# Antibody variants against a DUF4439 domain-containing protein

The binder covers a largely helical surface of the target, along with neighbouring loops. Glycines and hydrophobic side chains lie there beside positively charged lysines and arginines. The target is a DUF4439 domain-containing protein from an Actinomycetes bacterium, possibly a single domain of it, and the binder is an antibody Fv.

Target sequence: MSVIDDLQSALAGEHAAVYGYGVIGGRLSGSKKAQALAGLNEHRSTRDQLSRLIVSRGAEPVPAEPSYVVDVSTGKQSQLVSTAINIEDRLCVRYANLVLNTDQGARTLAIAQLQGCAVRSALWSKTAQAFPGLVEATPQP

Starting Fv: VH: EVTLKESGPALVKPTQTLTLTCTFSGFSLSTFMLGVGWIRQPPGKALEWLANIYWEDGKIYNPSLKNRLTISKDTSKNQVVLTMTNMDPVDTATYYCARVDDNTFDVWGQGTMVTVSS VL: DIQMTQSPSSLSASVGDRVTITCLASEDIDKDLAWYQQKPGKAPKLLIYATDGLESGVPSRFSGSGSGTDYTLTISSLQPEDFATYYCQQYEDLPTTFGGGTKVEIK

This is the structural model for those sequences.
Amino acid sequence: MSVIDDLQSALAGEHAAVYGYGVIGGRLSGSKKAQALAGLNEHRSTRDQLSRLIVSRGAEPVPAEPSYVVDVSTGKQSQLVSTAINIEDRLCVRYANLVLNTDQGARTLAIAQLQGCAVRSALWSKTAQAFPGLVEATPQP
Amino acid sequence: EVTLKESGPALVKPTQTLTLTCTFSGFSLSTFMLGVGWIRQPPGKALEWLANIYWEDGKIYNPSLKNRLTISKDTSKNQVVLTMTNMDPVDTATYYCARVDDNTFDVWGQGTMVTVSS
Amino acid sequence: DIQMTQSPSSLSASVGDRVTITCLASEDIDKDLAWYQQKPGKAPKLLIYATDGLESGVPSRFSGSGSGTDYTLTISSLQPEDFATYYCQQYEDLPTTFGGGTKVEIK
């Protein structure tokens, strides 16, 4: 598996996460918005790290799409929290795949980011317990 | 300093379309997580939310008025426009625009009174 | 839609009085509640967000509390500039809705 293909897949995921956090964060309030802002900052940092790795391997980082589909249809705070869990869980899958790569720089980043997205998913799931019946199942890689 | 100002007609005839413009300064609607909303208040009555538009061009409308409302923005002009079709005397109210932050309305325009009568 | 029932609809009080205004939500709103002050001929002003968060520049005599369906705005020592109408807003679910208002008048 090409390291550049795996890094670009992770970068594409981070672009979607940055956009998604902007959308849900504009609709979250209080401590939930503070949590979304922290997640946004983490994803921006990881996006930039991935871009540097891709450039260092001689490739051009994939650009963000102009927009992404983000489920905010009900406007409920519980739906917004569930959307955040989905963002993190999908990224966990992408970083789990990147961990399998033999490139040491990519693997080191992937291990750190797999832990990061798993922690953020777990924190959102604790927030979701304030909305009984709205905990989405963790994807199985 | 953040300010917003509503502009539009003071008098509208029944069945006509109302167009209101919110012009704001001190912030940009390209800023992540911000929005602008419209709220109305009939004379002597409570506040009623109409619509919000967000930085990513997401739009949400009060379901009781959804088929009559359209909201849009021009980020380069710092403007938000609300259109309301098929006006009726019961729509007589003061119309406010306000900045949306944390799902609350933290800065309001002064409001513009719209009277709907024949 | 979540209905907000505000009480009392009006009250009379003297400067220095402790004033309490309540909002009852038709369902749990998870502390997603704001309070606004409106003086005659003026736009509403945000006072409290997230049940108990004081907006910048709002005097500390204003406080909010509550959970679930029951929420309270308290003015610990009423001042002349506090005679106004107060509204609550829930923003847990769309459409965001306001209470009917509480007019605070001088006794």

Binder residues are marked HC (heavy chain) or LC (light chain), and unmarked residues belong to the target. Numbering runs sequentially along each chain and follows no antibody scheme. All structures and outcomes here are computed predictions, untested by experiment. Each variant is made from, and compared with, the best design so far, called the reference.

1. Three swaps are made together: HC E56→D, LC D93→S and LC L94→S. In the starting Fv, HC E56 lies against target Y19 and V23 and forms a salt bridge with R27, LC D93 touches K76, and LC L94 touches G75. Predicted affinity is lower. The variant cannot be placed reliably on the target, so its contacts offer no explanation.

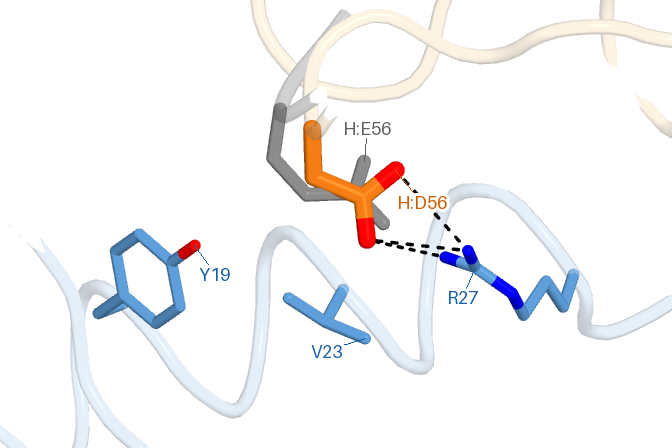
HC E56→D near target Y19, V23 and R27, with the old side chain in gray, the new one in orange and target residues in blue. Throughout, dashed lines are the polar contacts of just the one model drawn; the text goes by what most predictions agree on, which may be fewer bonds.

2. HC E56→D is now paired with LC D32→E, which lengthens a side chain that hydrogen-bonds to target S29. The pair has lower predicted affinity. LC E32 keeps that bond and adds a salt bridge to K32, while HC D56 holds V23 and R27 but loses Y19. The shorter reach of HC D56 may be the cost, though neither swap is tested alone.

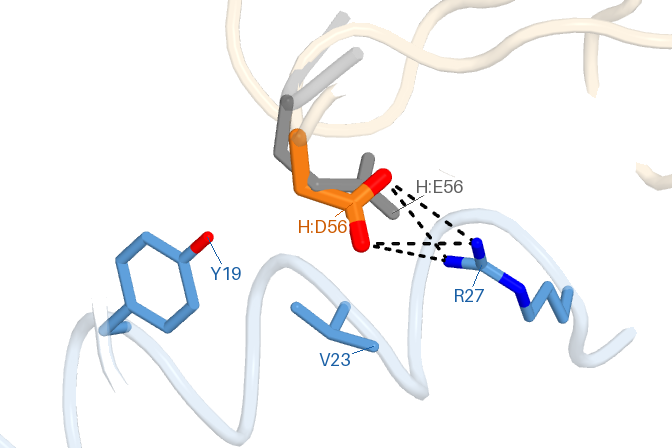
HC E56→D beside target Y19, V23 and R27.

3. This variant combines HC F32→G, LC D30→Y and LC E92→A. HC F32 rests on target V18, G22 and L40, LC D30 pairs with K32, and LC E92 only grazes G75, K76, Q77 and F131. Predicted affinity is much lower, and no dependable binding arrangement emerges. Removing a hydrophobic side chain and a salt bridge at once is a plausible cause.

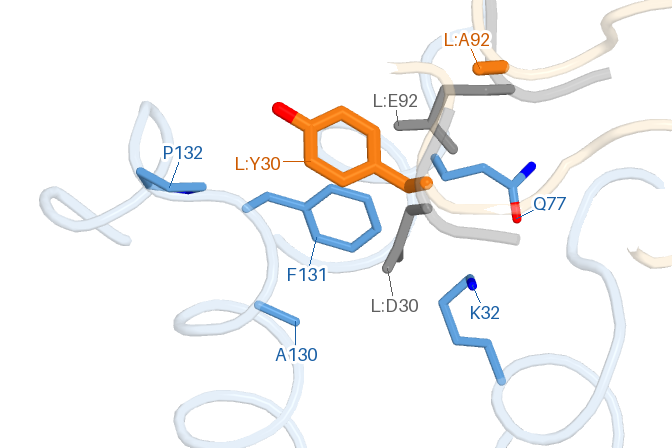
LC D30→Y and LC E92→A, with target K32, Q77, F131 and P132.

4. HC M33→I comes with LC E92→D. The methionine stretches across target G22, G25, G26, K33 and L37, whereas the glutamate makes only glancing contact. The result is a far lower predicted affinity, with the Fv's position uncertain. Glycines leave a helix backbone exposed, and a flexible methionine may lie along it better than a branched isoleucine, although the LC swap could also contribute.

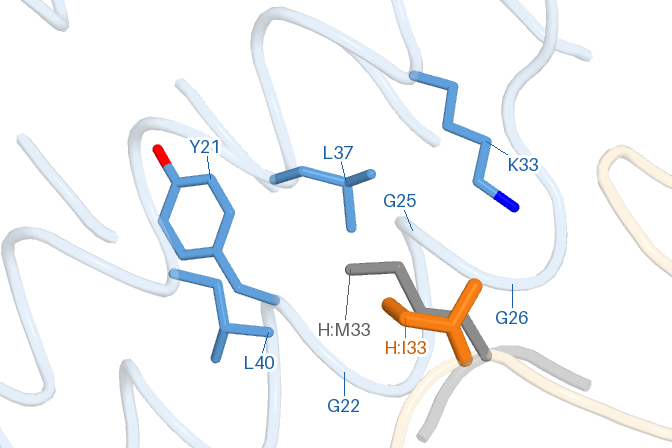
HC M33→I among target G22, G25, G26, K33 and L37.

5. The swaps are HC F32→L, HC I60→Y and LC E92→Y. HC F32 covers target V18, G22 and L40, HC I60 has no lasting contact, and LC E92 skims the loops. Predicted affinity is higher, and this variant becomes the reference. HC Y60 lies against R27 and G75 and hydrogen-bonds to R27 and the backbone of V72. LC Y92 meets Q77, HC L32 retains only G22, and LC L94 leaves G75. HC Y60, offering both a ring and a hydroxyl, may account for some of the gain, but the three effects cannot be separated.

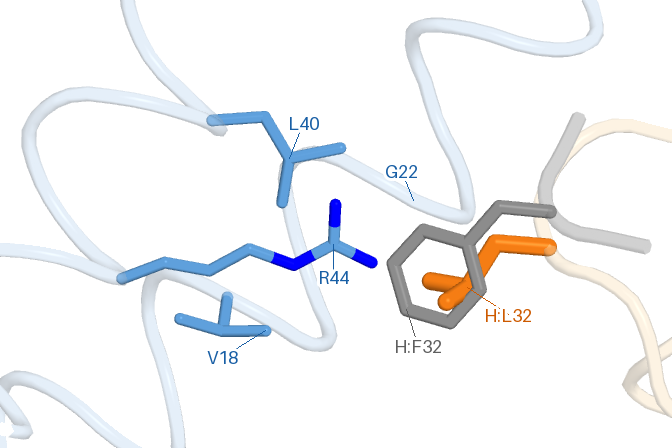
HC F32→L with target V18, G22, L40 and R44.

6. HC D101→S replaces a salt-bridge partner of target K33, and LC T96→W enlarges a residue with no consistent target contact. Together they give higher predicted affinity, and both are carried forward. Neither new side chain settles against the target, so the contacts do not explain the gain. HC D102 still pairs with K33, which may make the neighbouring acid dispensable.

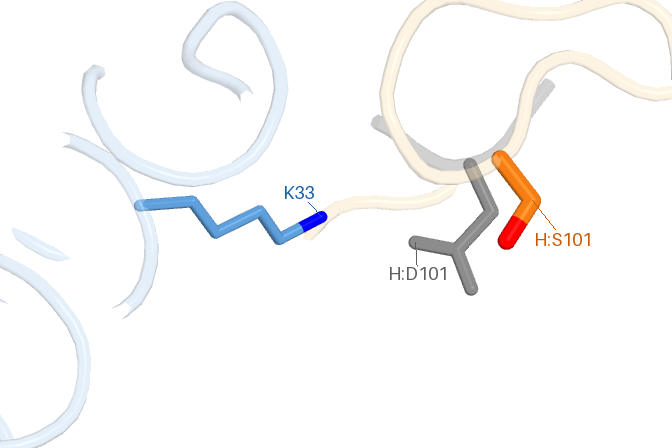
HC D101→S near target K33.

7. Two acids are exchanged, by HC E56→Y and HC D102→S. The first touches target Y19 and V23 and pairs with R27, and the second pairs with K33. Predicted affinity is much lower, and the modelled complex is too uncertain to read. Neither replacement carries a charge, so the loss of both salt bridges is a likely reason.

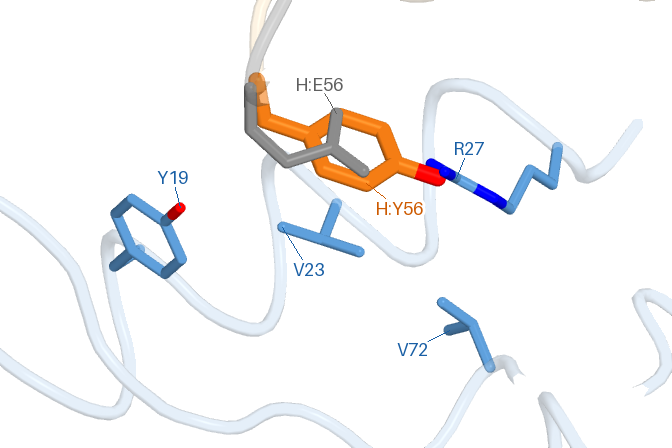
HC E56→Y, overlaid on the reference pose, with target Y19, V23, R27 and V72.

8. Here HC M33→S accompanies HC W55→Q. The methionine covers target G22, G25, G26 and L37, while the tryptophan sits against Y19, G22 and V23 and hydrogen-bonds to the G22 backbone. This variant is far lower in predicted affinity. HC S33 merely brushes G22 and G26, and HC Q55 makes no lasting contact, although HC N103 gains a bond to the L28 backbone. The smaller, polar side chains probably leave this helix face poorly covered.

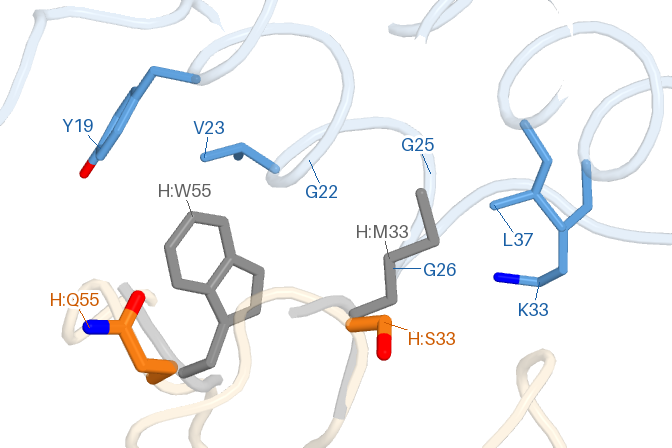
HC M33→S and HC W55→Q, with target Y19, G22, V23, G25, G26 and L37.

9. A single swap, HC G35→A, adds a methyl group at a position with no regular target contact. Predicted affinity is higher, making this the new reference. HC A35 also stays off the target, but HC N103 gains a hydrogen bond to the L28 backbone. Alanine restricts the backbone more than glycine and may steady the binding loops indirectly. The same bond appears in variant 8, so it does not by itself ensure a gain.

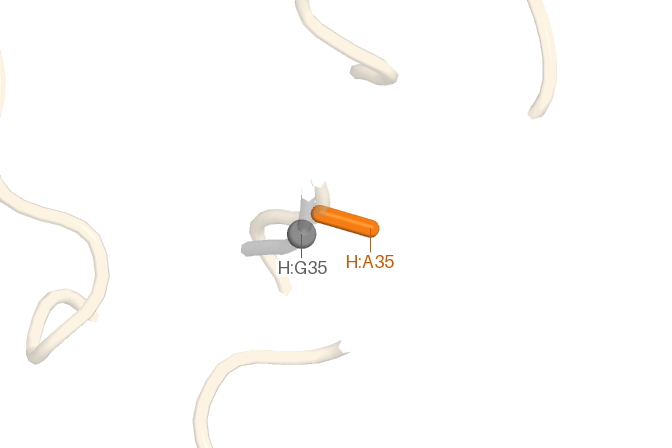
HC G35→A, with no target residue near enough to be drawn.

10. HC M33→G is combined with LC Y92→H. In the current reference, HC M33 lies over target G25, G26 and L37, and LC Y92 leans on F131. Predicted affinity comes out much lower. HC G33 scarcely reaches G26, and LC H92 only grazes Q77 and F131. HC E56 also loses Y19, and LC D28 loses P132. Reduced packing on both the helix and the loop probably explains the drop.

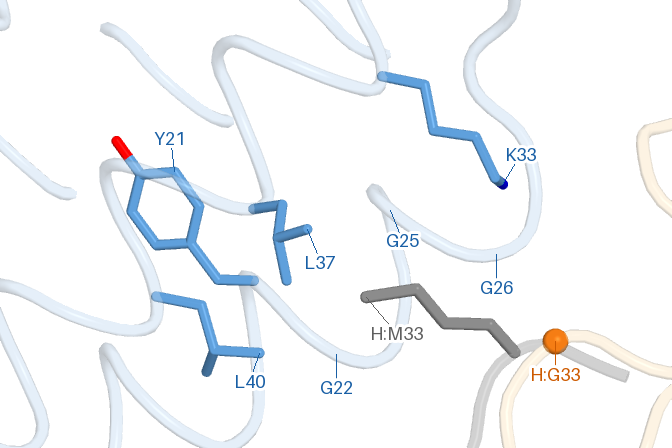
HC M33→G with target G22, G25, G26 and L37.

11. This variant carries HC Y54→E, HC E56→D and LC Y92→D. HC Y54 rests against target R27, HC E56 contacts Y19, V23 and R27, and LC Y92 contacts F131. The combination gives far lower predicted affinity. HC E54 still touches R27, but HC D56 loses Y19, and LC D92 only skims Q77. The HC D102 salt bridge to K33 disappears, as do the contacts of HC N103 with L28 and LC D28 with P132. HC N103 picks up S29 and LC L94 regains G75. Extra negative charge seems a poor substitute for fit, even on a basic surface.

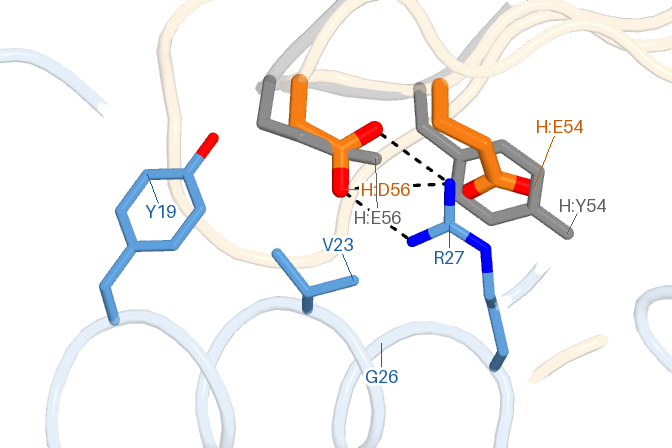
HC Y54→E and HC E56→D beside target Y19, V23, G26 and R27.

12. HC Y54→Q and HC N103→W both alter neighbours of target R27. The tyrosine lies against it, and the asparagine hydrogen-bonds to the backbone of R27 and L28. Predicted affinity is much lower, with no trustworthy placement of the Fv. Tryptophan may be too bulky to replace those bonds, and losing the tyrosine ring may also matter.

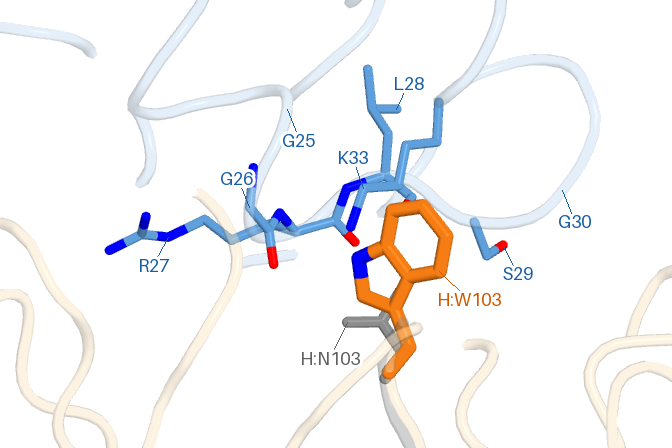
HC N103→W, superimposed on the reference pose, with target G26, R27, L28, S29 and K33.

13. HC D102→W replaces the acid paired with target K33, and LC Y92→V replaces the ring on F131. Predicted affinity is about the same, and the reference stays. HC W102 lies against K33 and L37, and HC N103 adds contact with S29. LC V92 just brushes Q77, and LC D28 loses P132. New hydrophobic packing may offset the losses, though the two swaps could also each be nearly neutral.

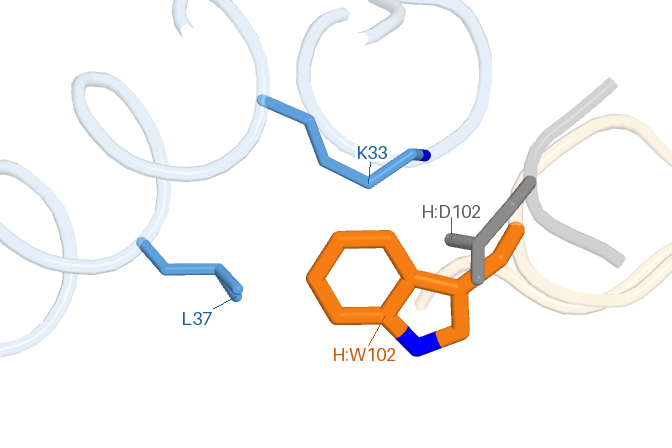
HC D102→W with target K33 and L37.

14. LC D93→W, made alone, changes a residue that sits against target K76. It leaves predicted affinity far lower. LC W93 still touches K76, but HC Y60 loses G75 and HC N103 loses its bond to L28. The large ring may shift the Fv, and it also removes a negative charge near the lysine.

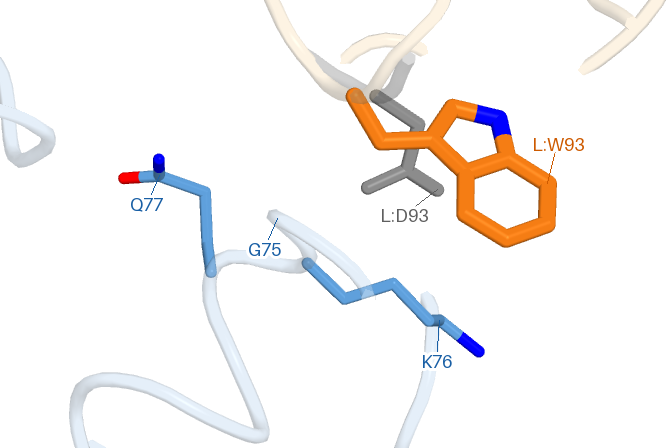
LC D93→W beside target G75, K76 and Q77.

15. HC Y54→I changes only the tyrosine lying against target R27. Predicted affinity is much lower, and no reliable complex is modelled. A flat aromatic ring probably supports the arginine in a way that branched isoleucine cannot, which also fits the glutamate and glutamine variants at this position.

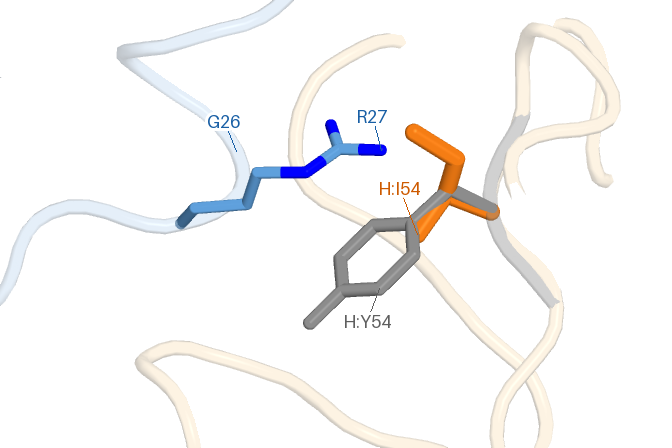
HC Y54→I, overlaid on the reference pose, with target G26 and R27.

The best design overall is variant 9, with a confidently modelled interface and much higher predicted affinity than the starting Fv. It carries HC F32→L, HC G35→A, HC I60→Y, HC D101→S, LC E92→Y and LC T96→W.

Final Fv: VH: EVTLKESGPALVKPTQTLTLTCTFSGFSLSTLMLAVGWIRQPPGKALEWLANIYWEDGKYYNPSLKNRLTISKDTSKNQVVLTMTNMDPVDTATYYCARVSDNTFDVWGQGTMVTVSS VL: DIQMTQSPSSLSASVGDRVTITCLASEDIDKDLAWYQQKPGKAPKLLIYATDGLESGVPSRFSGSGSGTDYTLTISSLQPEDFATYYCQQYYDLPWTFGGGTKVEIK

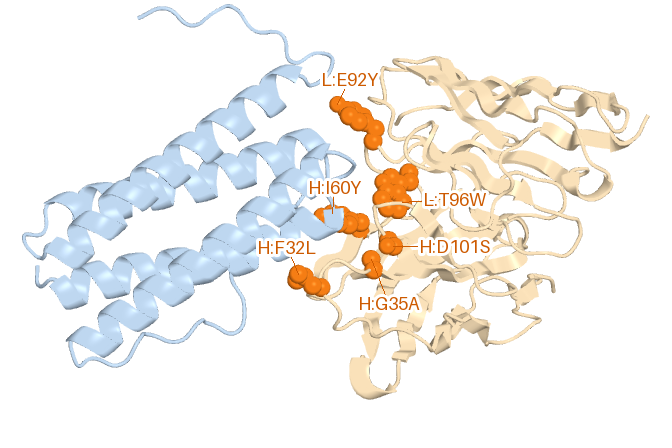
The whole final complex, with the target in pale blue, the binder in pale orange and side chains that differ from the start as orange spheres.

The predictions favor a binder that surrounds target R27, with an aromatic ring at HC Y54, a glutamate at HC E56 long enough to reach Y19 too, a hydrogen-bonding tyrosine at HC Y60, and a compact amide at HC N103 for the backbone. On the glycine-rich helix face, they favor the flexible HC M33 and the broad HC W55. Away from direct contact, alanine is preferred to glycine at HC position 35.

Around this core, the favored design places HC D102 by target K33, LC D30 by K32 and LC D93 by K76. LC D32 and LC Y91 meet S29, and LC Y92 meets F131. HC position 102 and LC position 92 allow some freedom, since tryptophan and valine are tolerated there together.

The clearest things to avoid, each shown by a single swap, are isoleucine in place of HC Y54 and tryptophan in place of LC D93. Combined swaps also argue, less directly, against shrinking or branching HC M33, trimming HC W55, shortening or neutralizing HC E56, and enlarging HC N103.